# Nanobody substitutions against a Neiella cupin domain

The binder covers a surface made mostly of loops, with a few strands alongside, on a cupin type-2 domain-containing protein from Neiella. Polar side chains and backbone groups lie there among leucines and prolines. All structures and binding outcomes here are computed, and none has been measured.

Target sequence: MGRIFDISVKQGIAISTLFGDTEPAALPHQGWQIETHSAAGIDYALLTATESAVEFPLHADDNAWFGYVVAGAGELLLGDQNSLTESVTYQTGDVIVFQPGTFHGWKVASSETKLLFAKPT

Starting nanobody: DVQLVESGGGLVQPGGSLRLSCAASGDVFGLGIMGWYRQAPGKQRELVATIGLFGSTYYADSVKGRFTISRDNAKNTVYLQMNSLRPEDTAVYYCNAIRPRGLLDYVQYWGQGTLVTVSS

Predicted complex (target, then binder):
């Protein structure tokens, strides 16, 4: 797992562990887990899934999120709470930014999926 | 609030078929995942099958090829077609629905269950 380097002119360098201090939590929809972490004024979330995971249902968050596809490929689902309006493929290395209130979900198409998200605290 | 009402359970001989239905009523908007669990006497409740709004399905290994889940989104109803039934399929079958309210916030709803008995 990675480390967070908190660097400032005033306080120097502090190092903490990004993830791995707690067990990932299983989500109620099959095949998905989430791990969260907060450090240095940033909230992080790591979504992981196996190849057999069901769709991650459409949901929205009140916050904007910066996302990065650490591993995997599949479909990003866009819509409202009950209706799909569009989908696009994603792959490892893609950056995906969600504005507040944007309904989205995921379908996996690879053996391993890791989606890293971050926002200011 | 959401209510889930199962129907279609009963007594059937090995090799037979049953079709379970689960109708959701009340505040049914946003039930992103629906599915079926079962619990046999003396065992933990186990996942049987789930289906998403957009057709993604999952089946437990013990039922693959014999059971088919389907969903009518306009009626907020999920179905389980159970073919080639075996005595080990005997259980109370529970309908489940999941409403996401956020990334870490999910509400689950459960039906009261319908008994399926597979016996000679």
């Amino acid at each position: 797992m990675g480390r967070i380097f908190d660097i400032s002119v005033k306080q120097g360098i502090a190092i903490s562990t990004l993830f791995g201090d707690t067990e990932p939590a299983a989500l109620p929809h099959q095949g998905w887990q989430i791990e969260t972490h907060s450090a240095a004024g940033i909230d992080y979330a790591l979504l992981t899934a196996t190849e057999s995971a069901v769709e991650f249902p459409l949901h929205a968050d009140d916050n904007a999120w910066f996302g990065y596809v650490v591993a995997g490929a599949g479909e990003l689902l866009l819509g409202d709470q009950n209706s799909l309006t569009e989908s696009v493929t994603y792959q490892t290395g893609d950056v995906i930014v969600f504005q507040p209130g944007t309904f989205h979900g995921w379908k996996v198409a690879s053996s391993e999926t890791k989606l890293l998200f971050a926002k200011p605290t | 609030d959401v209510q889930l009402v199962e129907s279609g359970g009963g007594l059937v001989q090995p090799g037979g078929s049953l079709r379970l239905s689960c109708a959701a009523s009340g505040d049914v908007f946003g039930l992103g995942i629906m599915g079926w669990y079962r619990q046999a006497p003396g065992k933990q409740r186990e996942l049987v099958a789930t289906i998403g709004l957009f057709g993604s399905t999952y089946y437990a290994d013990s039922v693959k090829g014999r059971f088919t889940i389907s969903r009518d989104n306009a009626k907020n109803t999920v179905y389980l077609q159970m073919n080639s039934l075996r005595p080990e399929d005997t259980a109370v079958y529970y309908c489940n629905a999941i409403r996401p309210r956020g990334l870490l916030d999910y509400v689950q709803y459960w039906g009261q269950g319908t008994l399926v008995t597979v016996s000679s």

Numbering is sequential along each chain and follows no antibody scheme. Each mutant is built on and compared with the incumbent, the best design so far.

## F29N + L53R

The binder's Phe29, in CDR1, rests against target Gln81 and Asn82. Its Leu53, in CDR2, touches Asn82 and makes a backbone hydrogen bond to target Glu55. The predicted effect of the pair on binding is favorable, and this mutant becomes the incumbent.

Both new side chains hydrogen bond to Asn82, and the backbone bond survives. Polar partners probably suit this amide better than hydrophobic ones, though the two contributions cannot be separated.

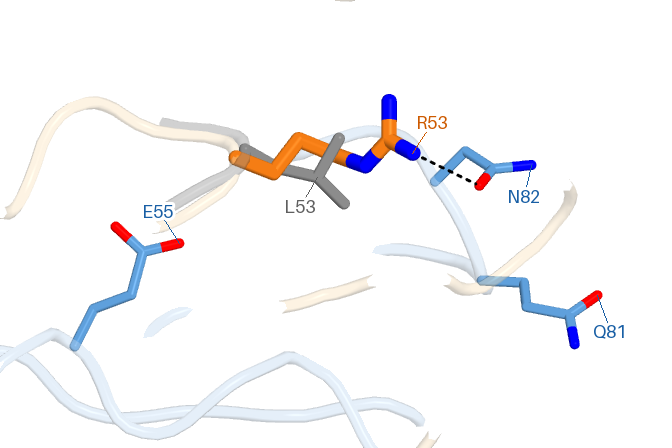
L53R near target Glu55, Gln81 and Asn82, with the old side chain in gray, the new one in orange and target residues in blue. Dashes in these pictures mark polar contacts in a single prediction; only those that persist from model to model count as bonds in the text.

## I33T

Ile33 of CDR1 lies against target His29, Val54 and Pro57. Relative to the incumbent, I33T is predicted to bind far worse.

Threonine only grazes the target, and the binder's Tyr106 loses contact with target Leu27 and His29. The smaller, more polar side chain probably leaves this largely nonpolar patch underfilled.

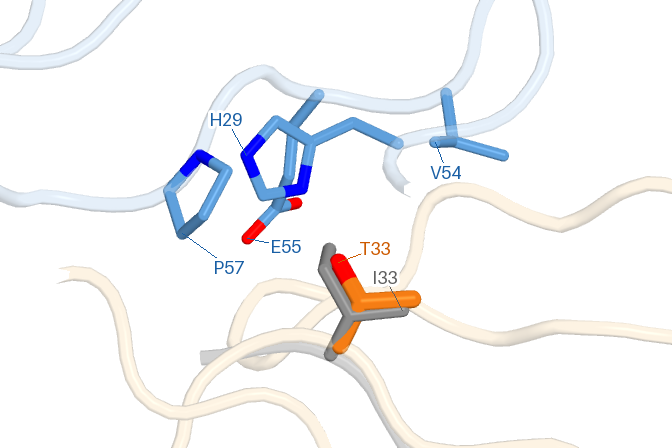
I33T with target His29, Val54, Glu55 and Pro57.

## S56I

Ser56 of CDR2 touches target Val54 and Glu55, hydrogen bonding to both the side chain and backbone of the glutamate. With S56I, affinity is expected to fall sharply.

Isoleucine reaches target Leu77 and Lys107 but makes none of those bonds, and the binder's Arg53 also loses its backbone bond to Glu55. The added packing apparently cannot replace a small hydroxyl-bearing residue here.

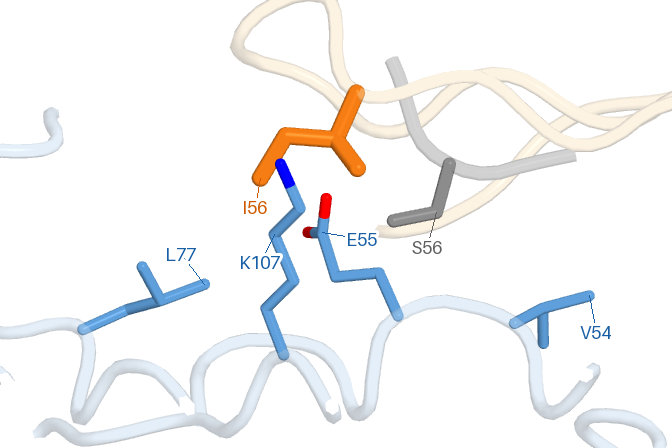
S56I with target Val54, Glu55, Leu77 and Lys107.

## G30H + G32V

In CDR1, Gly30 bonds through its backbone to target Asn82, while Gly32 brushes target Glu55 and Pro57. In this mutant, the binder's predicted hold is much weaker.

No reliable binding pose emerges. Glycine fits tight spaces and permits unusual backbone angles, so either replacement could crowd the interface or distort the loop.

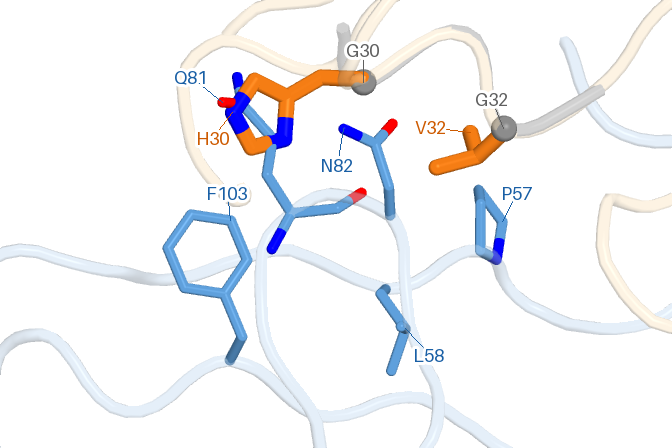
G30H + G32V laid onto the incumbent's pose, with target Pro57, Leu58, Gln81 and Asn82.

## R99Y + Y106R

In CDR3, Arg99 has no consistent target contact, whereas Tyr106 lies along target Leu27, Pro28 and His29. The computed outcome is a large loss of binding.

The mutant cannot be placed on the target with confidence. Losing the aromatic ring against that loop is a plausible cause, but position 99 could also matter to the shape of CDR3.

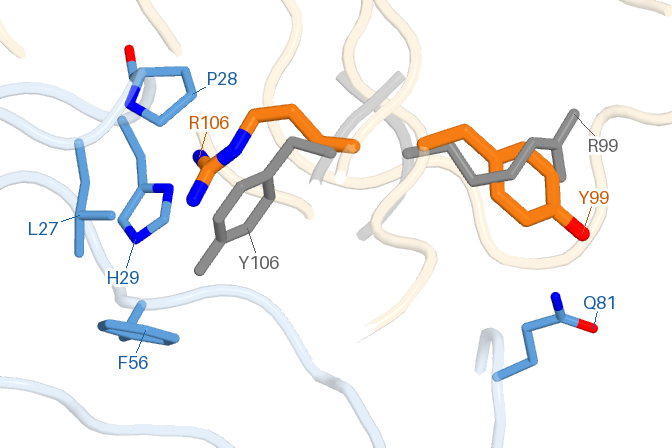
R99Y + Y106R laid onto the incumbent's pose, with target Leu27, Pro28 and His29.

## G32D + L103I

The binder's Gly32 sits at the edge of target Glu55 and Pro57, and Leu103 of CDR3 contacts target Ile34 and Leu47. The prediction for the pair is strongly unfavorable.

The pose is again uncertain. Aspartate adds bulk and negative charge near Glu55, while isoleucine branches closer to the backbone than leucine. Either might spoil the fit.

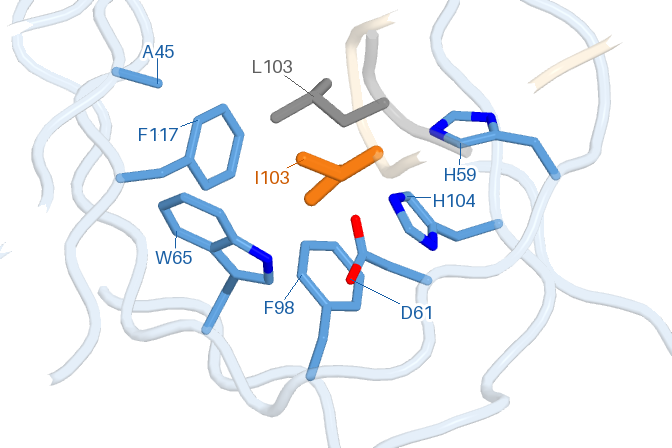
L103I with target Ala45, His59, Asp61, Trp65 and Phe117.

## L103A + L104K

The binder's Leu103 meets target Ile34 and Leu47, and its Leu104 meets target Ile34 and Thr36. Modelled binding is far worse than the incumbent's.

There is no dependable pose to inspect. Shortening one leucine and putting a charge in place of the other probably removes hydrophobic cover from these target strands.

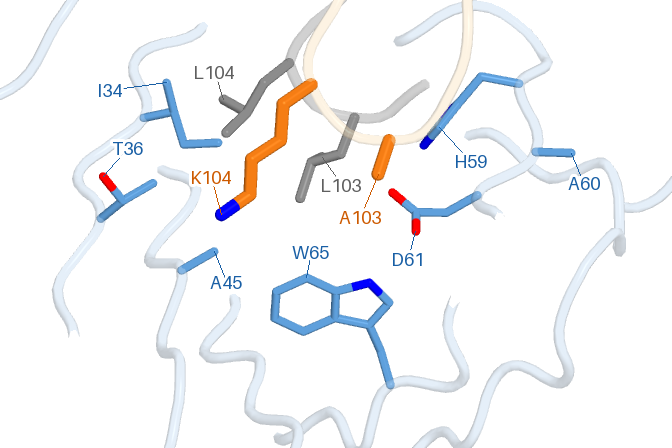
L103A + L104K laid onto the incumbent's pose, with target Ile34, Thr36, Ala45 and Trp65.

## R99G + G102T

The binder's Arg99 makes no lasting contact, and its Gly102 skims target His59 and Ala60. With both replaced, affinity is predicted to drop steeply.

No convincing pose results, and the sparse original contacts do not explain why. Both mutants that replace Arg99 fare badly, hinting at a structural role, but each carries a second substitution.

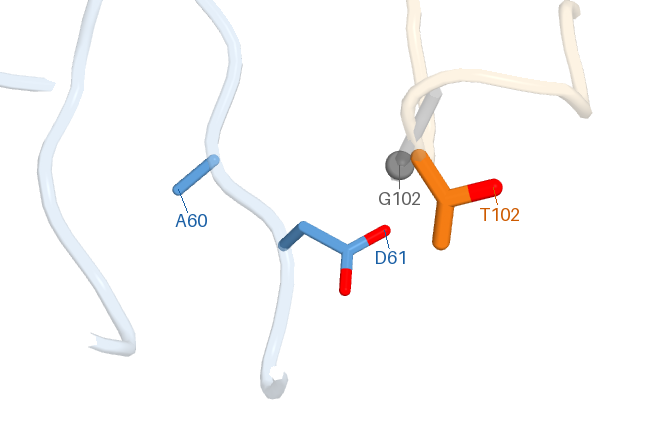
G102T with target Ala60 and Asp61.

## G32W

The binder's Gly32 has only glancing contact with target Glu55 and Pro57. In the G32W mutant, the modelled hold on the target is much weaker.

This substitution alone leaves the pose unresolved. Together with the valine and aspartate mutants, it suggests that position 32 needs glycine's small size or backbone freedom.

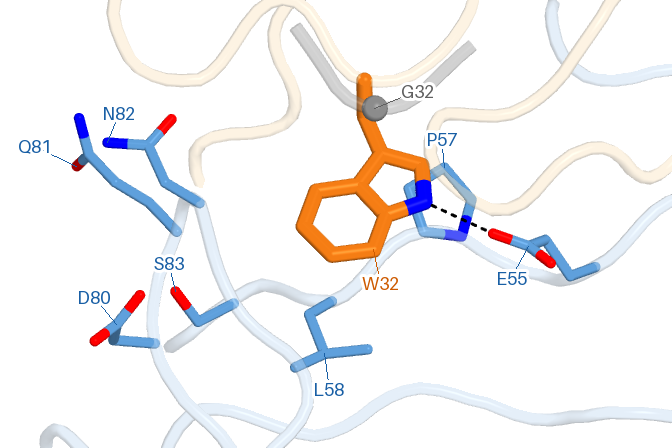
G32W with target Glu55, Pro57, Leu58 and Asn82.

## G30A + R53Y

The binder's Gly30 and Arg53 both hydrogen bond to target Asn82, and the Arg53 backbone bonds to target Glu55. The predicted outcome is a loss of binding.

Ala30 and Tyr53 keep the backbone bonds, but tyrosine bonds to the backbone of Asn82 in place of its side chain. Other contacts lapse, including binder Ile33 with target Val54. The ring or the added methyl may shift the loops slightly.

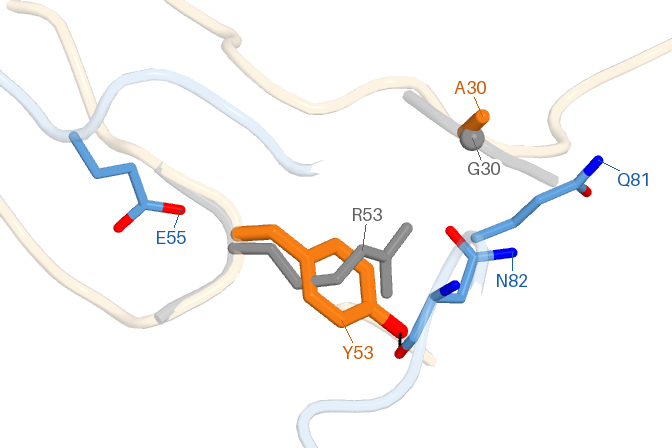
G30A + R53Y with target Glu55, Gln81 and Asn82.

## P100Q

Pro100 of CDR3 sits against target Pro57 and His59. The computed call on P100Q is favorable, and it becomes the incumbent.

Glutamine keeps both contacts, reaches target Phe56 and hydrogen bonds to target His29. The binder's Leu103 leaves target Ile34, gaining contact with Trp65 and a backbone bond to Asp61. A longer polar side chain seems to bridge two target loops, and removing proline may also let CDR3 settle differently.

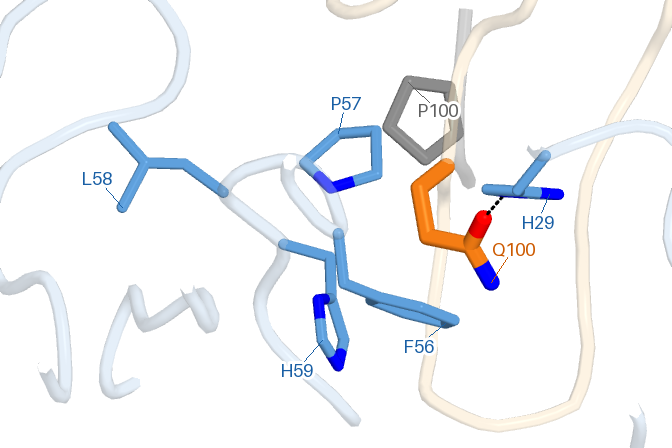
P100Q with target His29, Phe56, Pro57 and His59.

## N29D + Y58N

The binder's Asn29 touches target Gln81 and bonds to Asn82, while Tyr58 of CDR2 lies against target Gln30 and Ser52. This mutant is predicted to bind worse than the incumbent.

Asp29 retains the bond, and Asn58 still touches Gln30 while bonding to the Ser52 backbone. The contacts offer no clear explanation, though the new charge or the missing ring could be the cost.

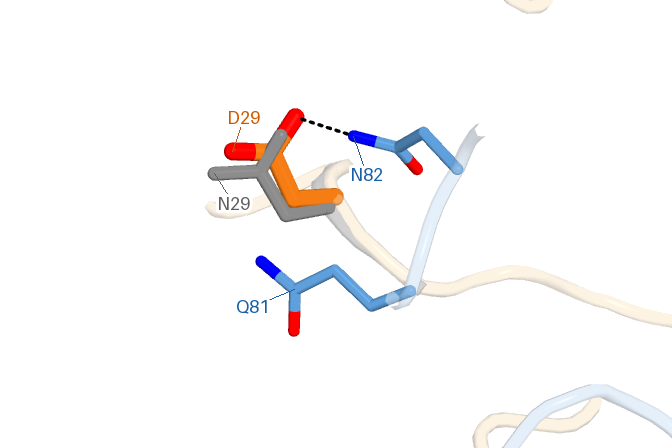
N29D with target Gln81 and Asn82.

## R101N + G102S

In CDR3, Arg101 and Gly102 lightly touch target His59 and Ala60, and the glycine also skims Asp61. With this pair, affinity is expected to increase, making the mutant the incumbent.

Asn101 stays peripheral, Ser102 settles against Asp61, and the binder's Leu104 loses contact with target Ile34. Serine may add useful contact without threonine's branching, but neither substitution is tested alone.

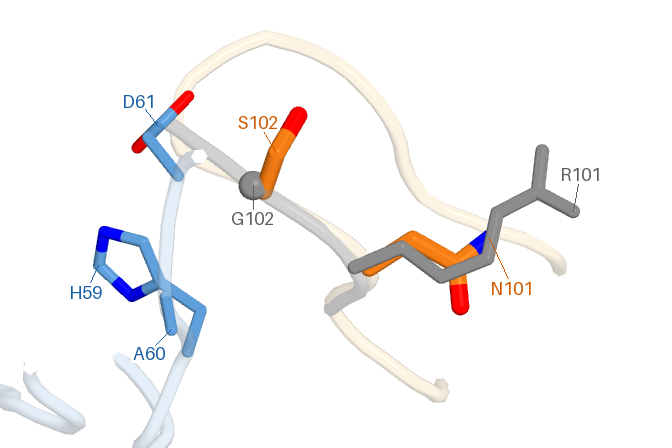
R101N + G102S with target His59, Ala60 and Asp61.

## F54I + L104Y

Phe54 of CDR2 nestles among target Glu55, Leu58, Ser83 and Leu84, with backbone bonds to Glu55 and Lys107. The binder's Leu104 touches target Thr36 and Trp65. In this mutant, the predicted hold is weaker.

Ile54 gains Leu77 but loses Leu58, Ser83 and the Lys107 bond. Tyr104 adds contact with Ile34, while the binder's Leu103 loses its bond to Asp61. Isoleucine may fill the pocket less well than a ring, or tyrosine may displace CDR3.

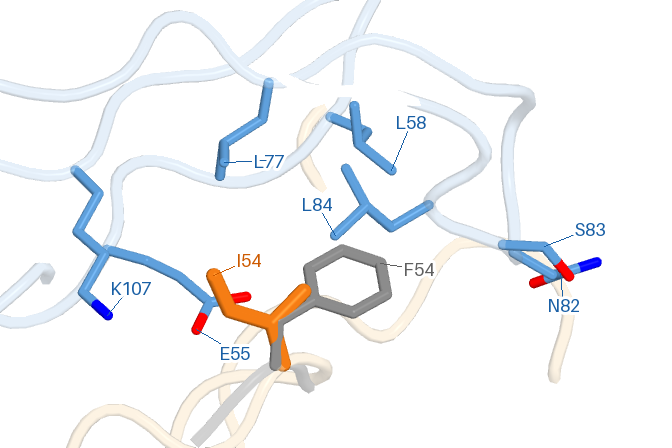
F54I with target Glu55, Leu58, Leu77, Ser83, Leu84 and Lys107.

## R53H + I98V

The binder's Arg53 now rests against target Asn82 and keeps its backbone bond to Glu55. Ile98 of CDR3 touches target Pro28 and His29. The computed outcome is a loss of binding.

Both replacements keep these contacts, and His53 adds a bond to the Asn82 backbone, as tyrosine does. Binder Thr50 and Tyr106, however, lose target Gln30 and His29, respectively. A ring at 53 may fit less well than flexible arginine, or valine may pack more loosely.

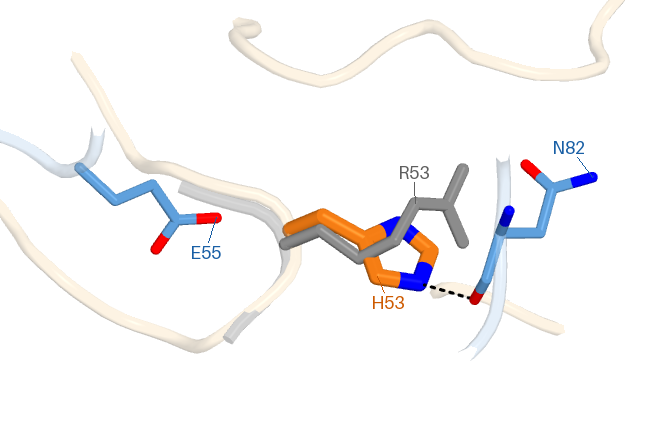
R53H with target Glu55 and Asn82.

## The resulting design and what the target favors

The best design carries F29N + L53R + P100Q + R101N + G102S. It has a confidently modelled interface and is predicted to bind far better than the starting nanobody.

Final sequence: DVQLVESGGGLVQPGGSLRLSCAASGDVNGLGIMGWYRQAPGKQRELVATIGRFGSTYYADSVKGRFTISRDNAKNTVYLQMNSLRPEDTAVYYCNAIRQNSLLDYVQYWGQGTLVTVSS

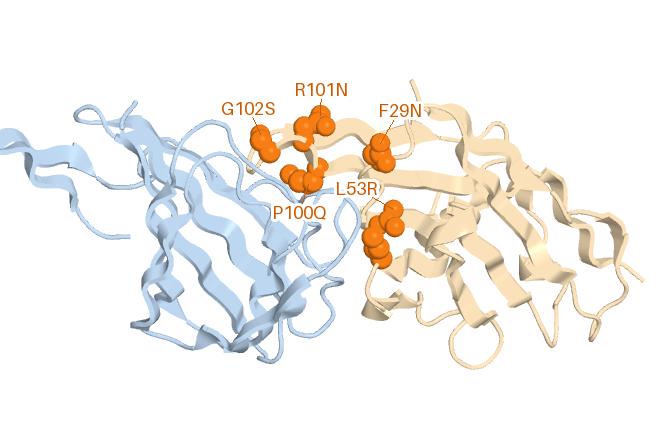
The final complex, with the target in pale blue, the binder in pale orange and side chains that differ from the start as orange spheres.

The predictions favor polar binder residues around the target's loops: Asn29 and Arg53 beside Asn82, Ser56 bonding to Glu55, and Gln100 reaching His29. Asn101 with Ser102 is favored as a pair near the target's His59 to Asp61 stretch.

They also favor keeping the binder's hydrophobic contacts. Ile33 covers target His29 and Pro57, Phe54 sits by target Leu58 and Leu84, Ile98 and Tyr106 lie against target Pro28 and His29, and Leu103 and Leu104 flank target Trp65. Of these, only Ile33 is tested alone.

The clearest things to avoid in the binder are bulk at Gly32, a smaller polar residue at 33 and a branched hydrophobe at 56. Paired substitutions also counsel caution over replacing Gly30, Tyr58 or Arg99, or placing a ring at 53.